# Editing a minibinder against a bacterial antitoxin

The target was a bacterial type II toxin-antitoxin system antitoxin of the prevent-host-death family.

Target sequence: MTIKETVDAKARLGAEDALALARSASTVVIAKGKKVVRFAMKKNPPTDEELLAHMLGPTGRLRAPTIRKGKTLLVGFHEDVYDEVF

Starting binder sequence: SITLSNISEKDFVELMKIFGRAYMRFLGGDYTPEEFQSLLDYLKKKYSSEIVDSLAELFKKAGDEGAFIFEID

This is the structural model for those sequences.
């Protein structure tokens, strides 16, 4: 199995990058602390503002870690979300 | 960027969960260098030292302002 990091860890990915990643996915799951938000990008596409409110950290950068598995984008860490998706 | 090979999805996810828990403690300000080293020593007994060191470096570089993305086929 091959897992590839596609972005330098020192890179500061902002709003434009986050939106591009989210719009390329079919499902976006965002964990912020214990709170989890799920977006069905095709059925109920959220606004840019909704995505960014959840995807970006306090510095305006995409929250780490982020994983792309097929058409699912996972933003942030949540153990239960990881158990569900993997 | 790095490429992780010779690791199962199950093992990768378990490592991400372990490092994810450690990363959240780092954001809370109660993660010490000694605690991190103990975690690395434990993980190297179960997993490849190369993979463990690579993931540790990514999480250290990311801190609270960096980002990194993994793609899984």
């Amino acid at each position: 199995m091959t897992i590839k990091e596609t972005v330098d860890a020192k890179a500061r990915l902002g709003a434009e990058d986050a939106l591009a990643l989210a719009r390329s996915a079919s499902t976006v799951v965002i964990a912020k602390g214990k709170k989890v938000v799920r977006f069905a990008m095709k059925k109920n596409p959220p606004t840019d503002e909704e995505l960014l409110a959840h995807m970006l950290g306090p510095t305006g950068r995409l929250r780490a870690p982020t994983i792309r598995k097929g058409k699912t984008l996972l933003v942030g860490f949540h153990e239960d979300v990881y158990d569900e998706v993997f | 960027s790095i490429t992780l090979s010779n690791i199962s999805e199950k093992d990768f996810v378990e490592l991400m969960k372990i490092f994810g828990r450690a990363y959240m403690r780092f954001l809370g300000g109660d993660y010490t260098p000694e605690e991190f080293q103990s975690l690395l020593d434990y993980l190297k007994k179960k997993y490849s030292s190369e993979i463990v060191d690579s993931l540790a470096e990514l999480f250290k570089k990311a801190g609270d302002e960096g980002a990194f993305i993994f793609e899984i086929d």

All structures and binding effects described here were predicted by computation, not measured in a laboratory.

## The loop before strand 2, and helix 1

The first step, E65G, removed a binder loop glutamate that formed a salt bridge with target Arg12 and rested against Thr59. Versus the starting design, the variant was predicted to bind better, and it became the baseline, the best design so far on which each new edit was made. Gly65 only brushed target Arg61. Backbone freedom may have been worth more here than the charge pair.

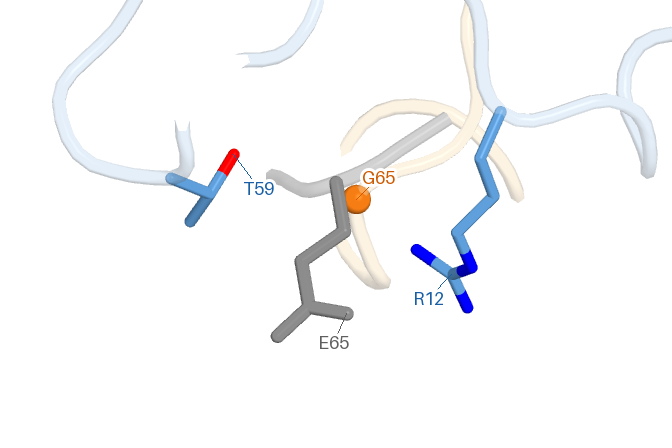
E65G beside target Arg12 and Thr59, with the old side chain gray, the new residue orange and target residues blue. Dashes in these pictures mark polar contacts in a single prediction; the discussion ignores those that don't recur across predictions.

K17H changed a helix 1 lysine that lay against target Phe77, Glu79 and Tyr82 and paired with Asp83. With K17H in place, modelled binding was far worse than the baseline's. No reliable bound arrangement emerged. Histidine, shorter and mostly neutral, probably could not supply lysine's reach and charge at this acidic patch.

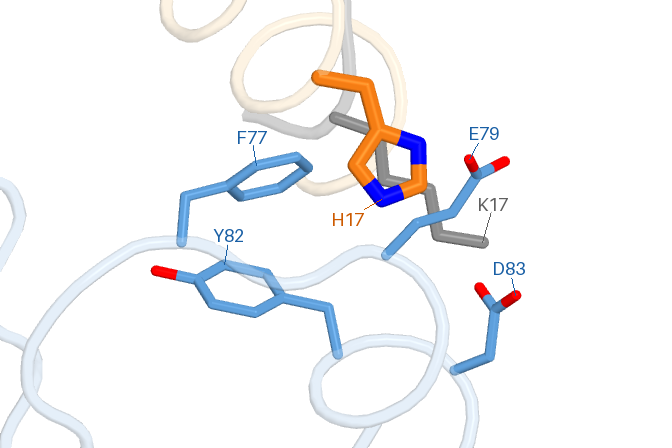
K17H with target Phe77, Glu79, Tyr82 and Asp83.

Farther along that helix, Y23I replaced a tyrosine that only grazed target Ala64. The edit was expected to weaken binding. Ile23 held no lasting contact, and binder Lys17, Arg21 and Phe59 each lost packing against the target, suggesting that the ring had helped position other interface residues.

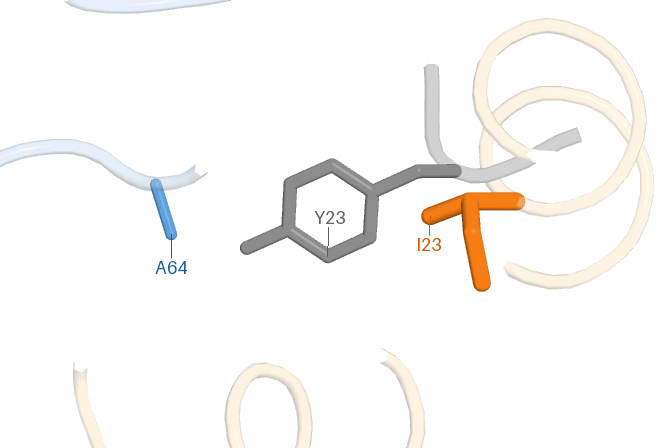
Y23I near target Ala64.

Back in the loop, G66K gave a side chain to a glycine that skimmed target Ala9 and Ala64. The thing to know about G66K is that it strengthened the predicted interaction, so it joined the baseline. Lys66 settled against target Ala9. With no salt bridge appearing, its long hydrocarbon stem may have been the useful part.

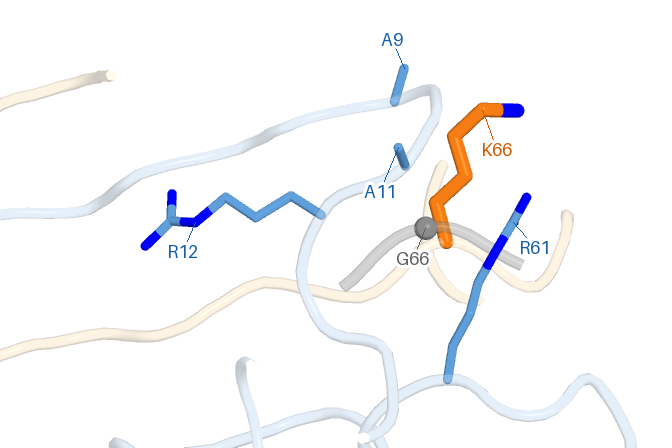
G66K with target Ala9, Ala11, Arg12 and Arg61.

E9D shortened a helix 1 glutamate that touched target Met1 and Phe86 and formed a salt bridge with Lys69. Introduced into the binder, it severely compromised computed affinity. The complex could no longer be modelled with confidence. Aspartate keeps the charge, so the likely cost lay in its shorter reach or lower preference for helices.

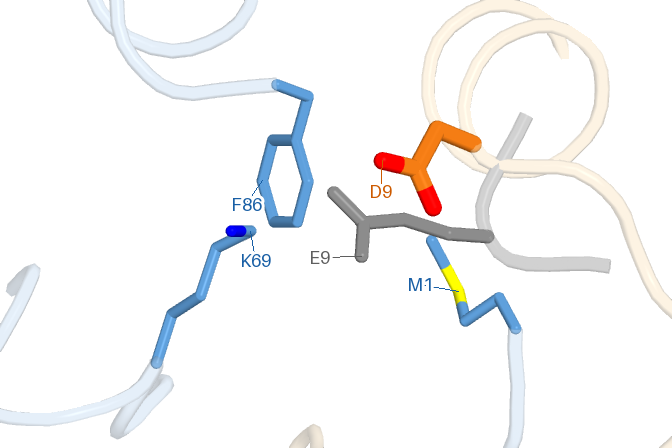
E9D with target Met1, Lys69 and Phe86.

## Strand 1 and the amino terminus

I2Y placed an aromatic ring in strand 1, where isoleucine had hydrogen-bonded through its backbone to target Glu5. For predicted binding, the edit was very harmful. Tyr2 kept the backbone pairing and added packing on that glutamate, but binder Arg21 and Met24 lost target Phe77, and binder Phe70 lost target Glu5. Accommodating the ring may have disturbed the wider interface.

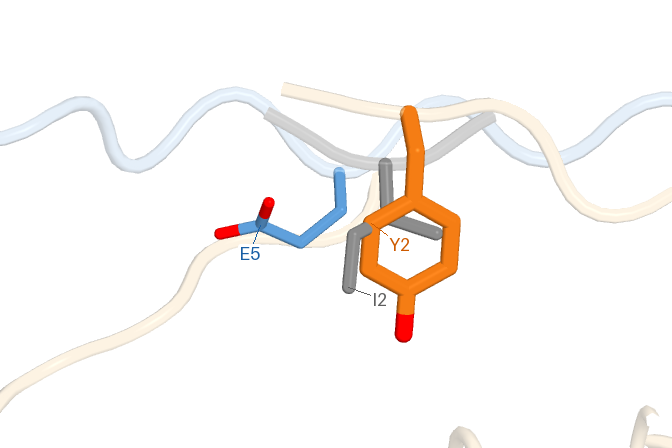
I2Y beside target Glu5.

S1H enlarged the binder's first residue, a serine then resting against target Thr6. Versus the baseline, this variant was predicted to bind worse. His1 hydrogen-bonded to the backbone of target Glu5, while binder Met24 left target Phe77 and binder Gly65 lost a hydrogen bond to target Arg61. The new bond apparently did not repay those losses.

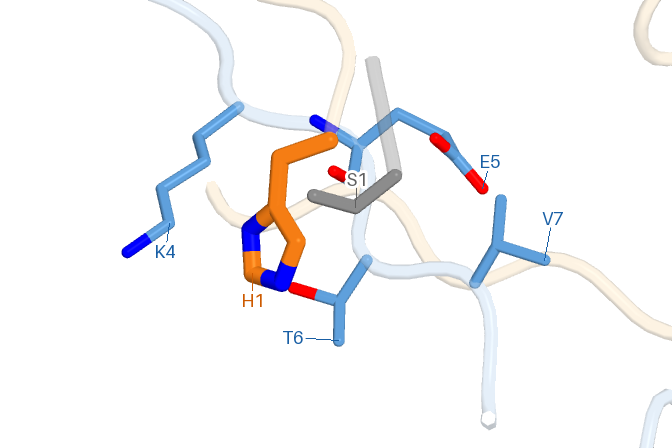
S1H with target Lys4, Glu5, Thr6 and Val7.

## The helical face and strand 2

The next step paired M16N in helix 1 with L58T in helix 3. The methionine had contacted target Pro65 and Ile67, and the leucine target Glu5. With both in place, the target was engaged far more poorly in the prediction, and no dependable complex formed. Smaller polar side chains plausibly stripped away nonpolar packing, though neither edit could be blamed alone.

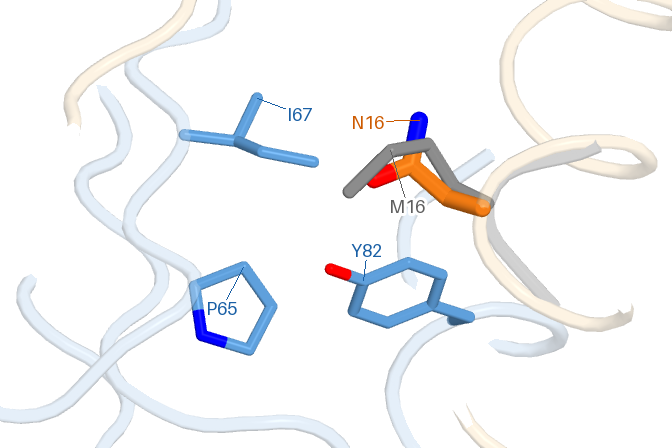
M16N with target Pro65, Ile67 and Tyr82.

F70Y added a hydroxyl to a strand 2 phenylalanine that sat against target Ile3, Glu5 and Ile67, its backbone paired with Thr66 and Arg68. The edit was expected to weaken binding greatly. Tyr70 retained all those contacts, although helix 1 lost packing on target Phe77 and Tyr82. The local contacts did not explain the drop; the cost of burying a hydroxyl is one possibility.

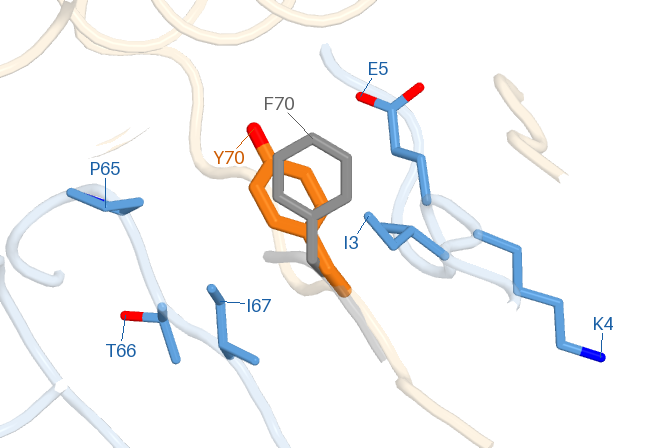
F70Y with target Ile3, Glu5, Thr66 and Ile67.

On the same strand, F68Q replaced a phenylalanine that covered target Ala64 and Pro65 and shared backbone hydrogen bonding with Thr66. The main result was a much weaker predicted interaction. Gln68 kept the backbone pairing but lost the packing, and binder Met16 also parted from target Pro65. This patch seemed to need a broad nonpolar side chain as well as strand pairing.

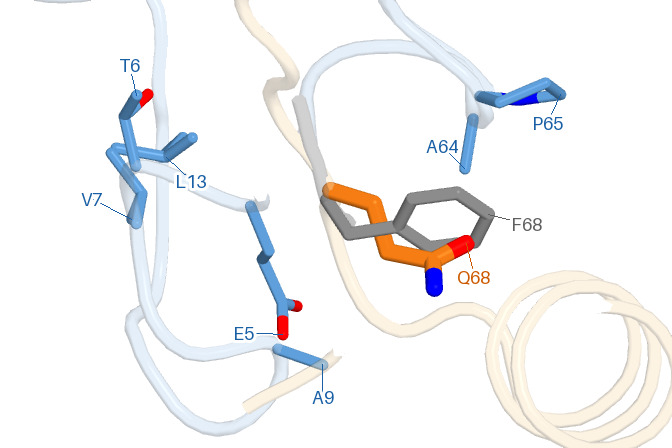
F68Q with target Ala64, Pro65 and nearby residues.

I69V trimmed the intervening isoleucine, which touched target Leu13, Leu21, Leu62 and Thr66 and paired with the backbone of Thr6. Introduced into the binder, it improved computed affinity and was carried forward. Val69 kept only target Thr6 and Thr66 as partners. Binder Ile72 gained target Ile3, while binder Phe68 lost its backbone bond to target Thr66. These contacts offered no clear explanation, though a smaller side chain may have let the strand settle more comfortably.

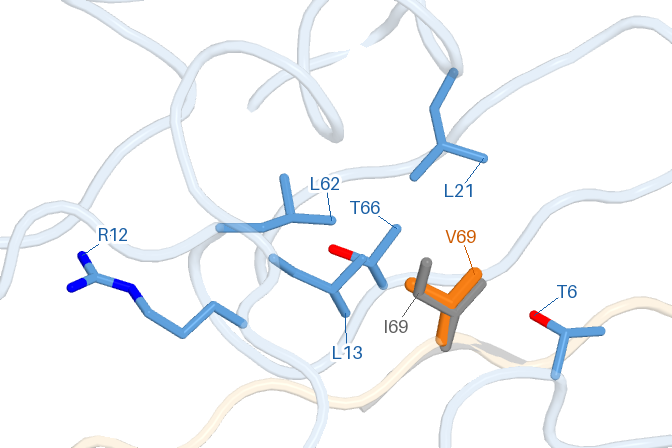
I69V with target Thr6, Leu13, Leu21, Leu62 and Thr66.

Just before the strand, A67S added a hydroxyl to a loop alanine nestled against target Leu13 and Leu62. For modelled binding, it was harmful. Ser67 kept both contacts and hydrogen-bonded to the backbone of target Leu62, and binder Phe68 regained its backbone bond. Pulling a hydroxyl out of water to sit beside leucines may have cost more than those bonds returned.

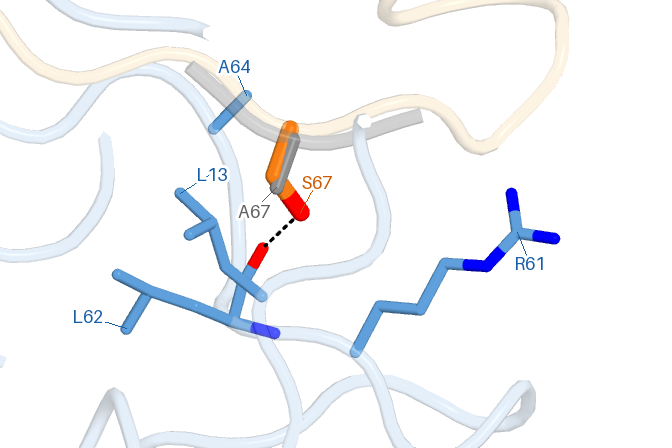
A67S with target Leu13, Arg61, Leu62 and Ala64.

G20M put a long side chain on helix 1, where glycine had scarcely reached target Phe77. Versus the baseline, the variant was predicted to bind worse. Met20 lay against target Pro65 and Phe77, but binder Met16 lost target Ile67 and binder Lys17 lost target Tyr82. Despite gains near the target's amino terminus, the bulk may have wedged the helix out of position.

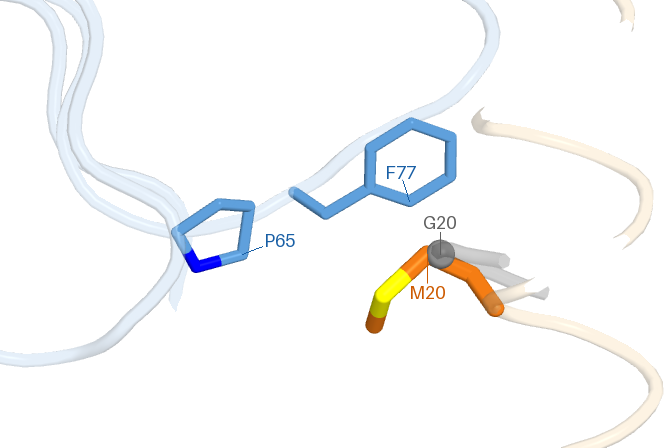
G20M with target Pro65 and Phe77.

## Around the target's Met1, Ile3 and Ile67

E9F in helix 1 came together with I72A in strand 2. The glutamate had contacted target Met1, Lys69 and Phe86; the isoleucine had touched target Ile3, Ile67 and Phe86 and paired with the backbone of Arg68. With both in place, predicted binding fell far below the baseline. The binder had no convincing placement. A lost salt bridge, a crowding ring or a cavity left by alanine could each have contributed.

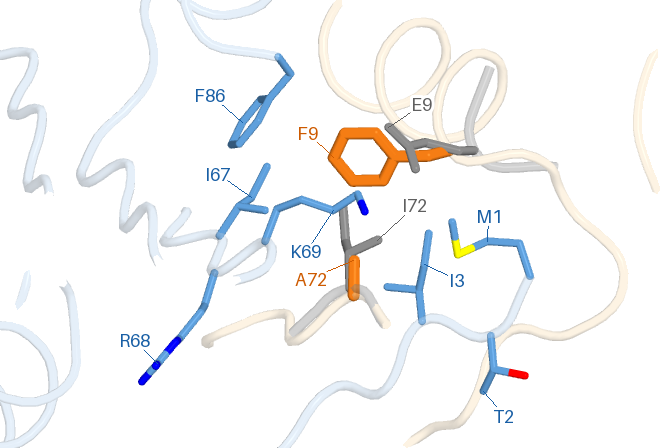
I72A and E9F with target Met1, Ile3, Ile67, Lys69 and Phe86.

Another step combined F59H and F70A. Binder Phe59, in helix 3, had leaned on target Pro65, and binder Phe70 on target Ile3, Glu5 and Ile67. The pair was expected to weaken binding sharply. His59 made no persistent contact, and Ala70 kept only its backbone bonds. Lost nonpolar packing was the likely cause, with each edit's share unknown.

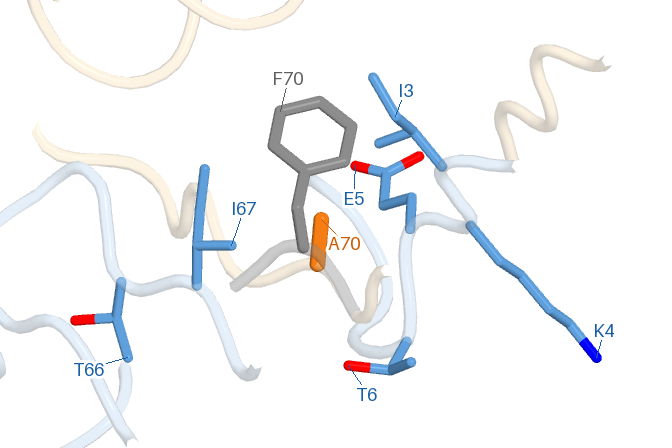
F70A with target Ile3, Glu5, Thr66 and Ile67.

F12P replaced a helix 1 phenylalanine that rested on target Ile3. The point to retain is that it greatly weakened the computed interaction, leaving no trustworthy bound structure. Proline cannot donate a backbone hydrogen bond, so it may have distorted the helix besides removing the ring.

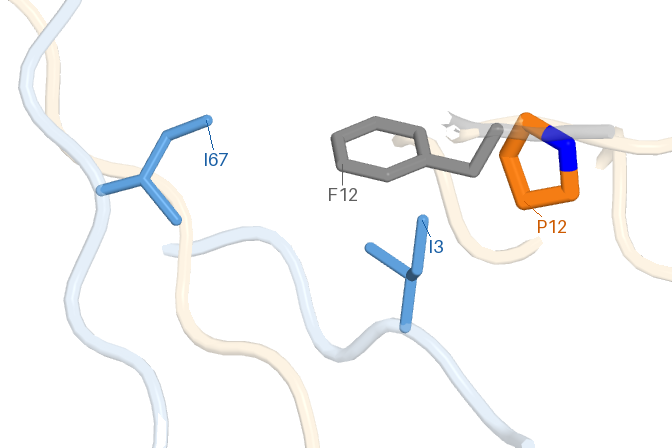
F12P with target Ile3 and Ile67.

G20M then returned alongside F70Q, changing the glycine near target Phe77 and the ring against target Ile3, Glu5 and Ile67. Introduced together, they badly compromised predicted affinity. Met20 again reached target Pro65 and Phe77, while Gln70 kept its backbone bonds but lost target Glu5. Because G20M alone had cost less, a polar amide beside the target's isoleucines probably added to the damage.

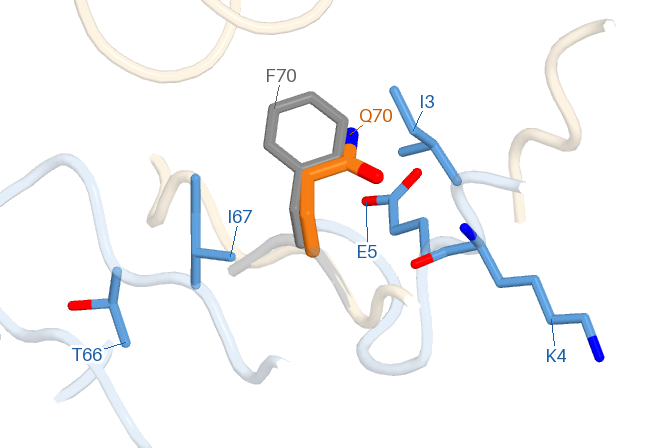
F70Q with target Ile3, Glu5, Thr66 and Ile67.

F70L and I72V made two strand 2 side chains smaller. Both originals had touched target Ile3 and Ile67, with the phenylalanine also meeting Glu5 and the isoleucine Phe86. For predicted binding, the pair was beneficial, and both entered the baseline. Backbone pairing held. Leu70 gave up target Ile67, Val72 added target Met1 and Lys69, and binder Glu9 lost its salt bridge. Binder Ile7 paired with the backbone of target Met1, and binder Phe12 reached target Met1 and Ile67. Smaller but still hydrophobic side chains may have let this cluster close up, though neither edit was tested alone.

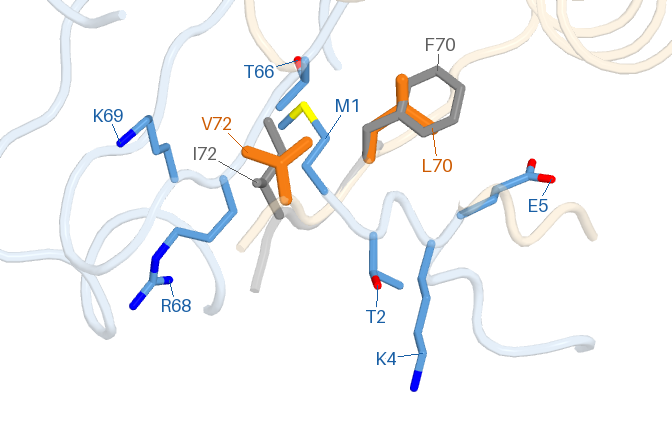
I72V and F70L with target Met1, Glu5, Thr66, Arg68 and Lys69.

## The far end of helix 1

G28K added a lysine where the binder's glycine had no stable contact with the target. Versus the baseline, the variant was predicted to bind about equally well, and it was not kept. Lys28 found no lasting partner either, probably because it lay outside the interface.

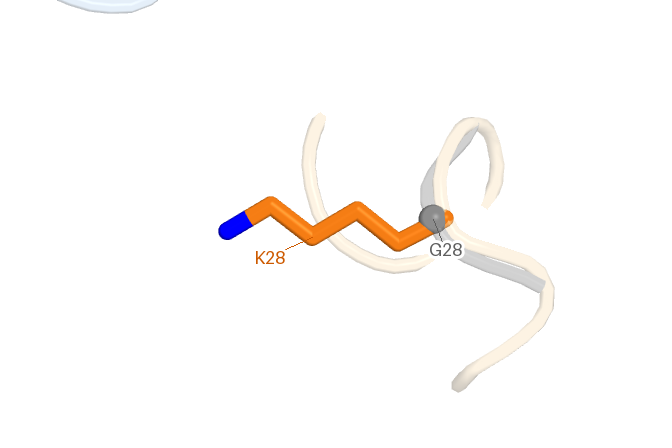
G28K, with no target residue near enough to be drawn.

## The interface as a whole

The best design carried E65G, G66K, I69V, F70L and I72V. It was predicted to bind far better than the starting design, with a confidently modelled interface.

Final binder sequence: SITLSNISEKDFVELMKIFGRAYMRFLGGDYTPEEFQSLLDYLKKKYSSEIVDSLAELFKKAGDGKAFVLEVD

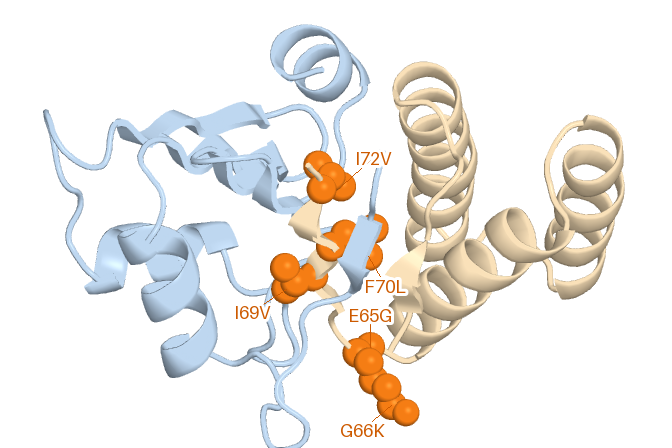
The final complex, with the target pale blue, the binder pale orange and side chains that differ from the start as orange spheres.

The predictions favored a binder whose two strands paired with the target's backbone, supported by hydrophobic side chains of suitable size. Binder Phe68 covered target Ala64 and Pro65, binder Val69 met target Leu13 and Thr66, and binder Phe12, Leu70 and Val72 gathered around target Ile3. Nonpolar Met16, Leu58 and Phe59 also seemed useful in the binder, although they were only changed in paired edits.

On helix 1, the predictions favored glutamate at position 9, glycine at 20 and tyrosine at 23, with the long, positive Lys17 and Arg21 facing target Asp83 and Glu79. In the binder's loop, they preferred Gly65, Lys66 and Ala67.

They disfavored polar side chains at binder positions 67, 68 and 70, the bulkier residues tried at 1, 2 and 20, and proline at 12. An added hydrogen bond or packing contact did not by itself mean better predicted binding, so each edit had to be judged across the whole interface.